Target: 2-dehydro-3-deoxyphosphogluconate aldolase, from Bacteria.
Target sequence: MTVLARPAVETLAILRQVGVIPVVRSDSAEVAIRVTEVLIEAGLPIAEITLTVPNAIDVIAKLAQRTGAERILIGAGTVIDADGARRAILAGAEFIVSPGVVPDVIEAAKAAGVPVISGALTPTEILAATRAGADLIKVFPVKSLGGASYIRALRGPFPDLPLIPTGGVDLNNVADFIRAGATAVGVGSELVPREVLASGNYQSIAARAERFVTAVAHARRTV
Starting binder: MREEDDSEEERKRDFRDQILEILFIIFNVLRQIIRRSGGGEEAEPLEKIYEVIREIMMEILEEV

The two are predicted to dock like this:
């Protein structure tokens, strides 16, 4: 492993600048790699590989060795314990995502100098994640609680916290989340649908990725 | 009897986690130094140490 993870400040800058974090969940390691390659080609150089992907650690390791124009910011998602965070980081993950507030995961990522995106839904959970040292907050599942209006409400007590709405983000609502003050959005099935994975129609994913990137950039100009 | 075995297993796990914590601190510091050096021939000894520590941590985690 000769490719080193970027410094935390550089990773955070890329996450903020791009504004879209694809959540790659699949039933096969091969599909996860192929989807991520398609995202790179479409100009979306970020992927969160969920640890539920078969052989996810190997997938992360392979993708983390990409260099030059093919270099991608690879993170690990669905990280629920410290050992999972450690394995992902050793494989070359440049950010860690937990589905909830898991202090041991936050601590392991901080010790390794790797940014952590902590899942948190309520103000109490957001405070707990922040107190434990999370760099960004994944507000998940945000659509279930009102989508962009929920983000605006959270911005009252937390005007400076970097919030990443996730869960139900699509092409119709992504601009609303950005205008509500989201730092970035997490996008799963609306970017990487299971039926597209099953059919092998990866060009559909590329087109969706371009549209998400364009929508975020446009929304930021109209704020 | 079983209670004593469980306490020993917890103590071993705690010690393992302490070792990993120390190794991860070293791992992060080495990465910072290698980055600062630009990764040329001068950094090669540090890159070797970095990879050895990485391999040891992987073995402790039992990831193969």
């Amino acid at each position: 492993m000769t490719v080193l993870a970027r410094p935390a400040v550089e990773t955070l800058a890329i996450l903020r600048q791009v504004g879209v974090i694809p959540v790659v969940r699949s039933d096969s390691a091969e599909v996860a790699i192929r989807v991520t390659e398609v995202l790179i080609e479409a100009g979306l150089p970020i992927a969160e590989i969920t640890l539920t992907v078969p052989n996810a650690i190997d997938v992360i390791a392979k993708l983390a060795q990409r260099t030059g124009a093919e270099r991608i910011l690879i993170g690990a998602g669905t990280v629920i314990d410290a050992d999972g965070a450690r394995r992902a980081i050793l494989a070359g993950a440049e950010f860690i995502v937990s589905p909830g507030v898991v202090p041991d995961v936050i601590e392991a990522a901080k010790a390794a100098g790797v940014p952590v995106i902590s899942g948190a839904l309520t103000p109490t959970e957001i405070l707990a994640a922040t107190r434990a040292g999370a760099d960004l907050i994944k507000v998940f599942p945000v659509k279930s609680l009102g989508g962009a209006s929920y983000i605006r409400a959270l911005r009252g007590p937390f005007p400076d916290l970097p919030l990443i709405p996730t869960g139900g983000v699509d092409l119709n609502n992504v601009a609303d989340f950005i205008r509500a003050g989201a730092t970035a959005v997490g996008v799963g099935s609306e970017l990487v649908p299971r039926e597209v994975l099953a059919s092998g129609n990866y060009q559909s994913i590329a087109a969706r990725a371009e549209r998400f990137v364009t929508a975020v950039a446009h929304a930021r100009r109209t704020v | 009897m079983r209670e004593e075995d469980d306490s020993e297993e917890e103590r071993k796990r705690d010690f393992r986690d302490q070792i990993l914590e120390i190794l991860f601190i070293i791992f992060n510091v080495l990465r910072q130094i290698i980055r600062r050096s630009g990764g040329g021939e001068e950094a090669e000894p540090l890159e070797k140490i970095y990879e050895v520590i990485r391999e040891i941590m992987m073995e402790i985690l039992e990831e193969v």
Nothing here has been tested at the bench: every structure, contact and effect on binding is a computed prediction.

### E63D, near the binder's C-terminus

The starting design is the current lead. In the loop that follows its second helix, what happens if the binder's E63 becomes D, keeping the negative charge on a shorter side chain?

The modelled interface holds level, and the lead keeps E63. Neither E63 nor D63 has a steady contact with the target. A small change that preserves charge, at a position away from the interface, would be expected to matter little.

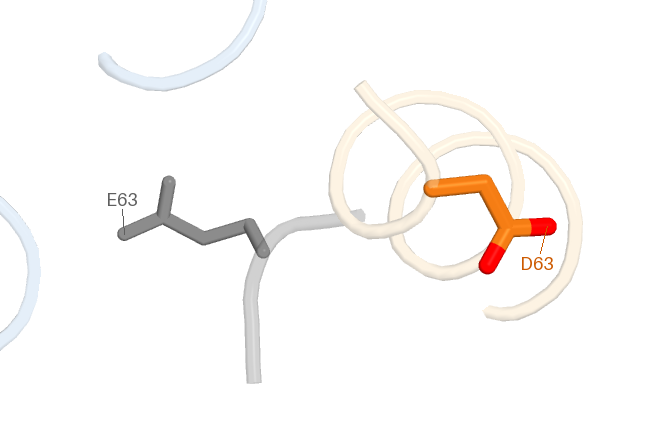
E63D on the binder, with the old side chain gray, the new one orange and the target in blue (no target residue is close enough to be drawn), and the old binder laid onto the new pose. Only one of the repeated predictions is pictured each time, with dashes for its possible hydrogen bonds; a bond that most other predictions lack is treated as absent in the text.

### V29S, in the first helix

V29 sits mid-way along the binder's first helix. How does the design respond when this greasy side chain is replaced by a small polar one, S?

The modelled interface improves, and S29 is carried forward. The reason is not visible at the position itself, since neither V29 nor S29 steadily touches the target. Elsewhere, the binder's F24 and I25 now pack against the target's A111, and E47 reaches M1. Those contacts may contribute, but how the mutation brings them about is unclear.

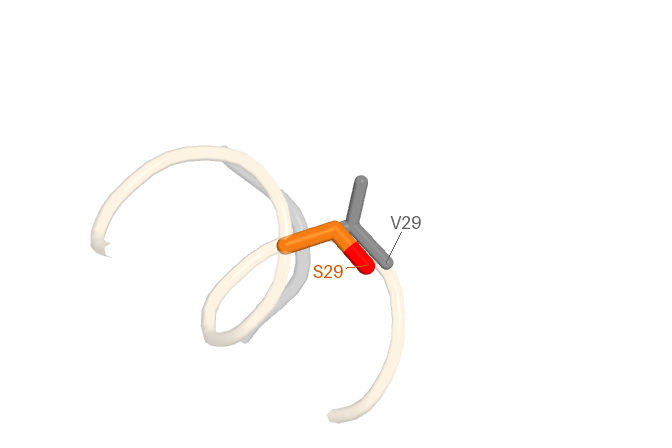
V29S on the binder, with no target residue close enough to be drawn.

### M57F, in the second helix

With S29 in place, M57 in the binder's second helix is changed to F, swapping a flexible side chain for a rigid aromatic ring. Does the interface accept it?

It deteriorates badly in the model, so M57 stays. M57 packs on the target's L90; F57 keeps that contact and adds R87. However, the whole binder shifts, and two salt bridges vanish: R16 with the target's D83, and D17 with its R86. The likely cost is this lost charge pairing, not a lack of contact at 57.

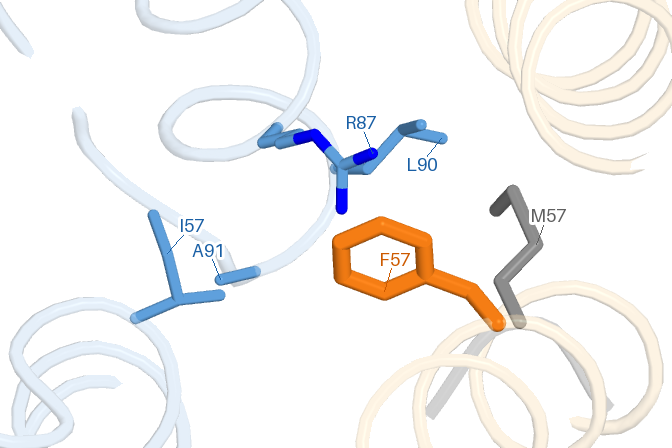
M57F on the binder, with the target's I57, R87, L90 and A91 and the old binder laid onto the new pose.

### G39S, in the loop between the helices

What does a small hydroxyl-bearing side chain do at G39, in the loop joining the binder's two helices?

There is no clear predicted gain or loss, and G39 remains in the current lead. Neither residue makes a steady contact with the target, which fits the flat result.

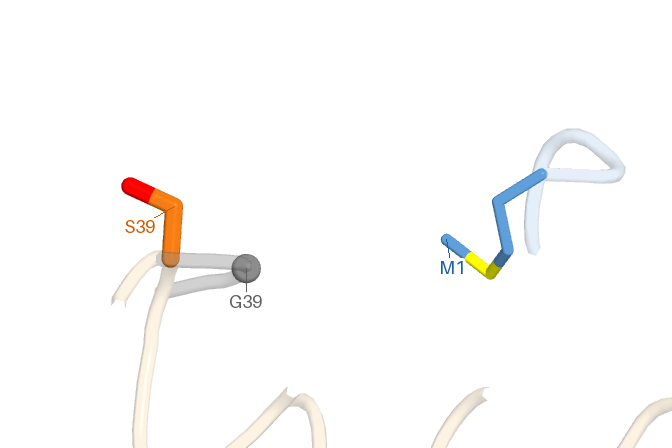
G39S on the binder, with the target's M1.

### M57Q, in the second helix

Position 57 again, this time with a side chain of similar length but a polar end. Can Q stand in for M?

The model predicts a large loss, and M57 is kept. Q57 still packs on the target's L90, while the binder's I25 loses its contact with A111. A polar amide is a poorer partner for leucine than methionine is, which may be part of the answer, though the contacts alone hardly account for so large a drop.

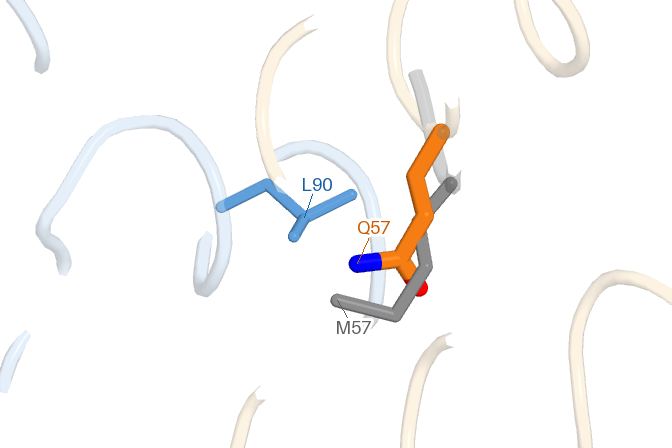
M57Q on the binder, with the target's L90.

### F27E, in the first helix

F27 lies in the binder's first helix. What follows from replacing its aromatic ring with a negatively charged side chain?

The modelled interface deteriorates, and the mutation is dropped. F27 packs on the target's L90; E27 has no steady contact at all. Nearby binder residues rearrange, with R31 hydrogen-bonding to the backbone of A5 and Q32 packing on P7, but this does not make up the difference. A charged group has little to offer leucine, the probable reason for the loss.

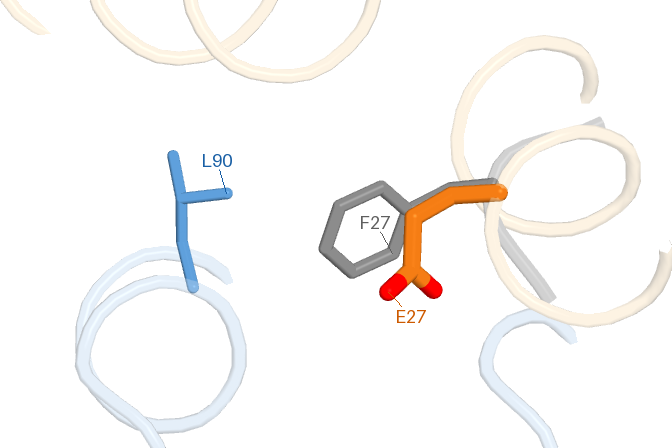
F27E on the binder, with the target's L90.

### F24E, in the first helix

Now the same exchange, F to E, one turn earlier in the helix. The target has an arginine, R86, within reach of position 24. Is that enough to make the charge welcome?

No: there is a predicted loss, and F24 stays. E24 does form a salt bridge with R86, but F24 had packed on R86, I89, L90, A111 and A112 together. One charge pair seems a poor exchange for that broad, mostly nonpolar contact.

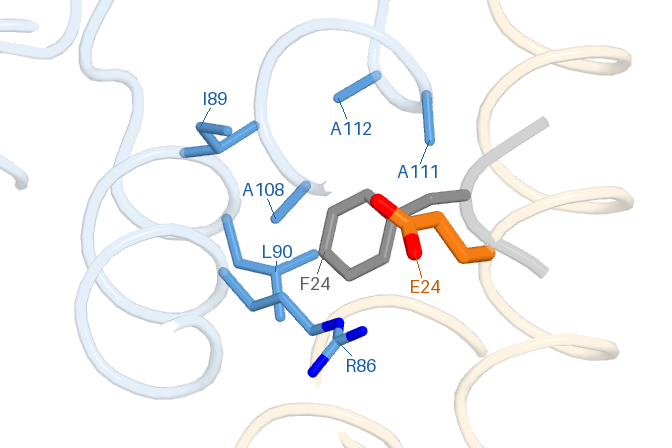
F24E on the binder, with the target's R86, I89, L90, A108, A111 and A112.

### D17E, in the first helix

The binder's D17, near the start of the first helix, becomes E: same charge, slightly longer reach. Does the extra length help or hurt?

Neither, as far as the model can tell; the current lead is unchanged. E17 keeps the salt bridge with the target's R86 and also keeps the drawback of D17, a like charge close to D83. With the same charges in the same surroundings, an even result is reasonable.

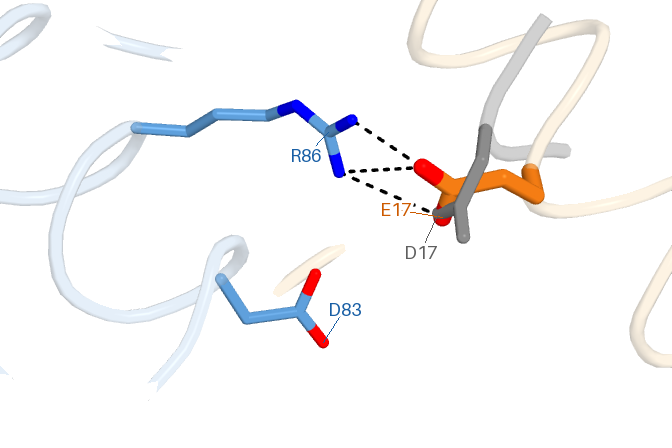
D17E on the binder, with the target's D83 and R86.

### L20I, in the first helix

L20 and I are the same size and equally greasy, differing only in where the side chain branches. Does that matter here?

Apparently not: the modelled interface stays about as good, and L20 is retained. Both side chains pack on the target's R86. The mutant loses D17's salt bridge with R86 and gains a hydrogen bond from N28 to the backbone of A111, with no clear net effect. Similar size and polarity probably explain the tie.

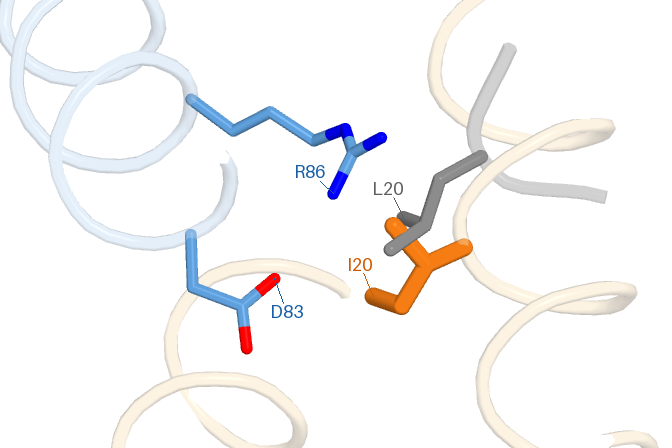
L20I on the binder, with the target's D83 and R86.

### F24N, in the first helix

Back to position 24 with a side chain that is polar but uncharged, and much smaller than F. How does N fare?

The predicted loss is large, and F24 stays again. N24 only grazes A111 and A112 on the target and no longer reaches R86, I89 or L90. N28 picks up a hydrogen bond to the backbone of A111, which does not rescue the mutant. N is likely too small and too polar to fill the place of the ring.

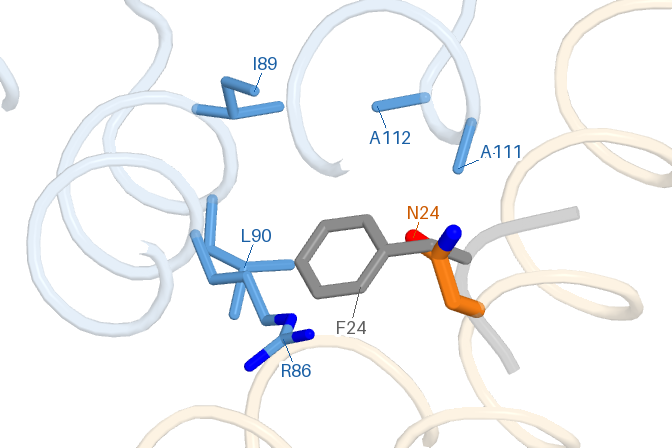
F24N on the binder, with the target's R86, I89, L90, A111 and A112.

### L61H, at the end of the second helix

L61 sits near the end of the binder's second helix. The target offers both an acid, D83, and two arginines, R86 and R87, around it. Would H suit this mixed setting?

The modelled interface deteriorates sharply, so L61 remains. H61 hydrogen-bonds to D83, and the backbone hydrogen bond to R87 survives. Yet packing on R86 is gone, and so is the salt bridge between the binder's R16 and D83. The new polar contact seems to come at the expense of an existing one.

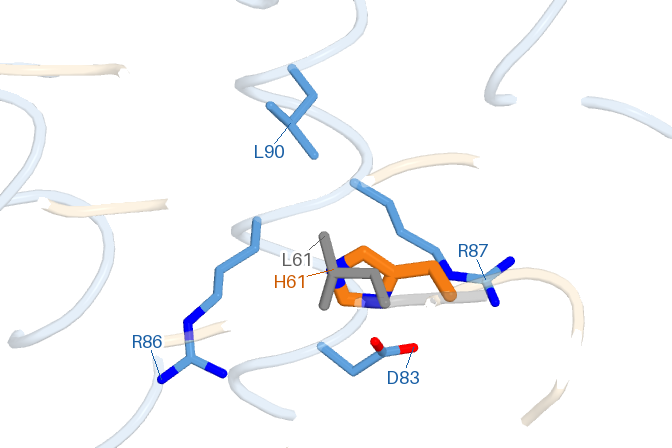
L61H on the binder, with the target's D83, R86, R87 and L90.

### L61K, at the end of the second helix

If H does not suit position 61, might a full positive charge do better beside D83?

It does not: this is another large predicted loss, and L61 is kept. K61 gains a salt bridge with D83, but the binder shifts, R16 loses its own salt bridge with D83, and D17 loses the one with R86. The backbone hydrogen bond to R87 goes too. One new charge pair probably cannot repay two.

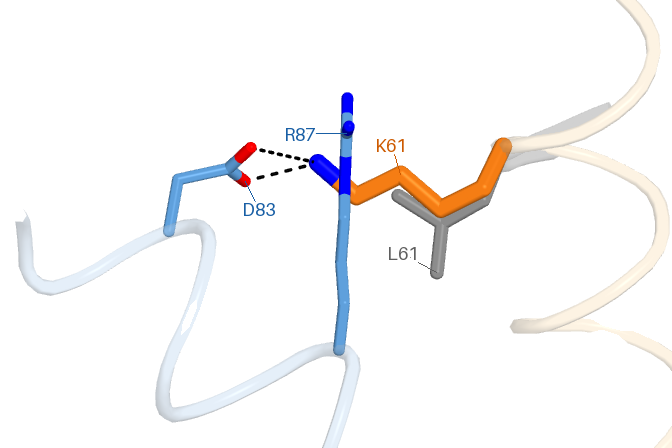
L61K on the binder, with the target's D83 and R87 and the old binder laid onto the new pose.

### R31L, in the first helix

R31 is a long, charged residue in the binder's first helix. What if it becomes L, purely nonpolar?

The modelled interface deteriorates, and R31 stays in the current lead. R31 packs on the target's L4 and A5 and hydrogen-bonds to the backbone of A112. L31 keeps only the packing on L4. A leucine side chain cannot hydrogen-bond, and that loss likely outweighs the new bond R35 makes to the backbone of R6.

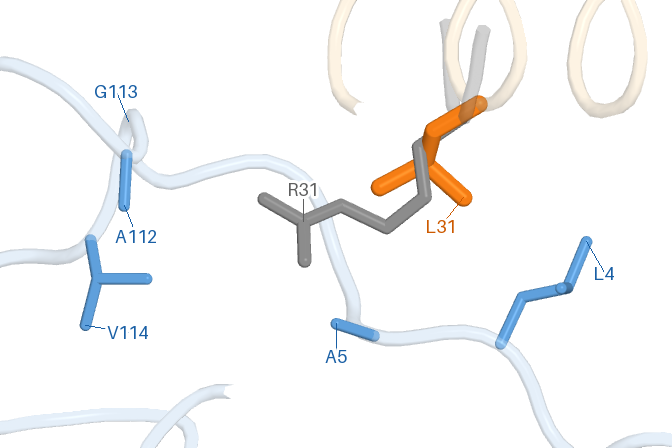
R31L on the binder, with the target's L4, A5, A112, G113 and V114.

### R35H, in the first helix

One turn further along, R35 gives way to H, which is shorter and carries a ring. Is this arginine as hard to replace as R31?

No: there is a predicted gain, and H35 joins S29 in the current lead. R35 had packed on the target's P7 and hydrogen-bonded to the backbone of A5. H35 keeps the packing on P7 and trades the other bond for one to the side chain of E10. A polar ring that can sit against proline and bond to an acid plausibly suits this spot.

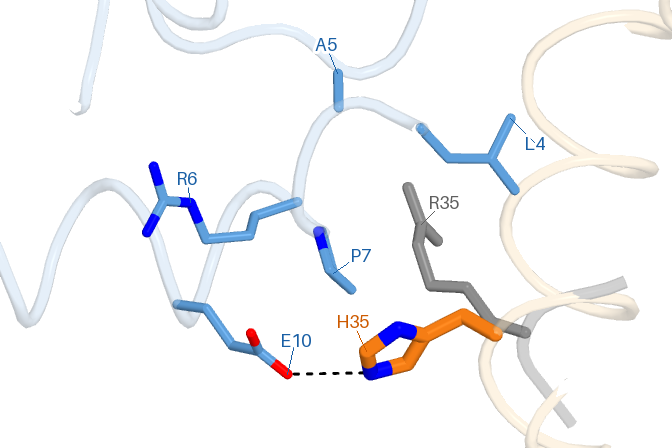
R35H on the binder, with the target's L4, A5, R6, P7 and E10.

### E51Q, in the second helix

E51, in the binder's second helix, loses its charge but keeps its shape as Q. Is the charge needed?

The model shows no clear change, and E51 is kept. E51 hydrogen-bonds to the target's T2, whereas Q51 makes only slight contact with it. Since losing the bond costs nothing noticeable, it probably contributes little.

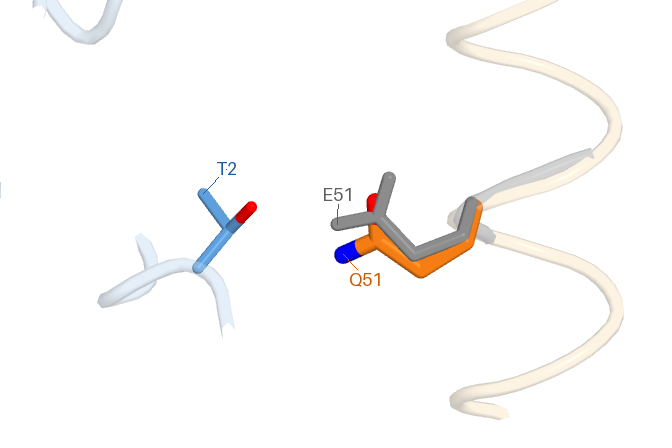
E51Q on the binder, with the target's T2.

### F27W, in the first helix

Position 27 returns, now with a larger aromatic side chain in place of F. Is there room for W?

There is, and the modelled interface improves; W27 joins S29 and H35 in the current lead. F27 packs on the target's L90 alone, while W27 covers both I89 and L90. The binder's R31 also gains hydrogen bonds to the backbone of A5 and R6, though F24 gives up its contact with I89. More nonpolar surface against I89 and L90 is the likely benefit.

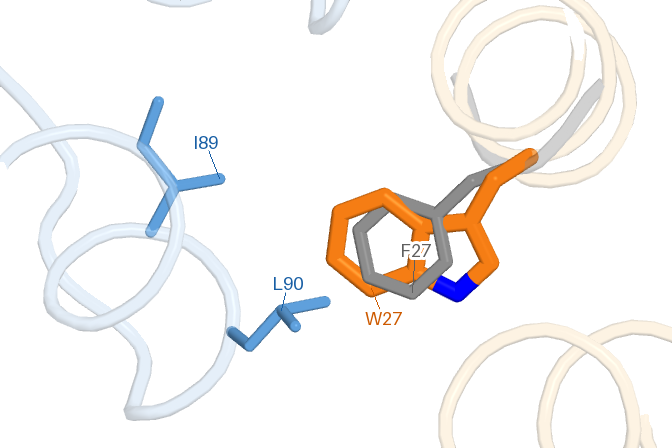
F27W on the binder, with the target's I89 and L90.

### F24L, in the first helix

E and N have both been tried at position 24. What about L, which is smaller than F but still nonpolar?

The result is a near tie, and the current lead keeps F24. L24 still packs on the target's R86, A111 and A112, losing only L90. Greasy character seems to matter more here than an aromatic ring.

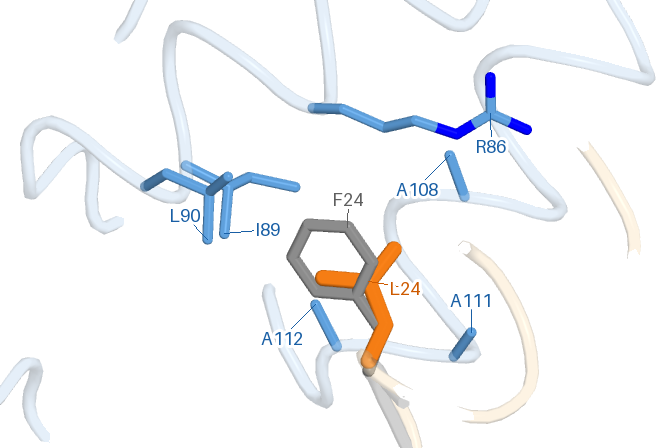
F24L on the binder, with the target's R86, I89, L90, A108, A111 and A112.

### Where the lead stands

The best design overall carries V29S, R35H and F27W, and its predicted interface is far better than that of the starting design.
Final binder: MREEDDSEEERKRDFRDQILEILFIIWNSLRQIIHRSGGGEEAEPLEKIYEVIREIMMEILEEV

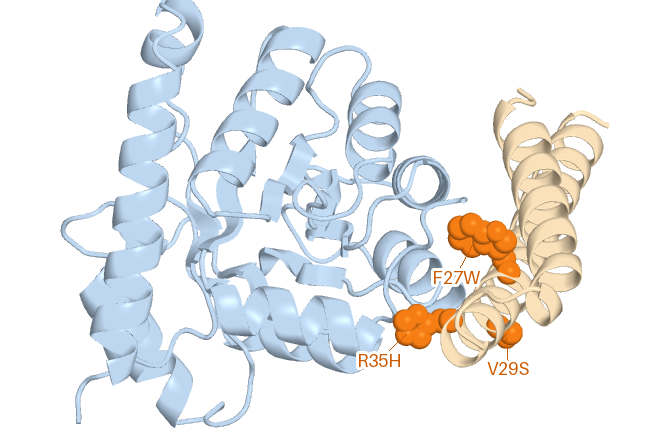
The whole final complex, target pale blue and binder pale orange, with the side chains that differ from the start as orange spheres.

### What this target wants from a binder

The predictions favor a nonpolar core against the target's I89, L90, A111 and A112. At position 24, F or L serves, while E and N do not. At 27, a large aromatic is favored, W over F, and a negative charge is not. At 57, M is the best of the three tried; F and Q both cost a great deal, for reasons the contacts only partly show.

Around the target's D83, R86 and R87, the predictions favor keeping the salt bridges from R16 and D17, with a nonpolar L at 61. Adding H or K there gains a contact with D83 but coincides with the loss of R16's. At 17, either acid will do; at 20, either L or I.

Along the target's L4 to P7 stretch, R31 is worth keeping for its hydrogen bonds to backbone, which L cannot make. At 35, H is favored over R, although its bond to E10 is absent from the final model, so packing on P7 is the steadier feature.

Positions 39, 51 and 63 tolerate the small changes tried. S29 helps without touching the target, a reminder that contacts do not explain every predicted gain. Above all, avoid trading broad nonpolar packing for a single new polar contact.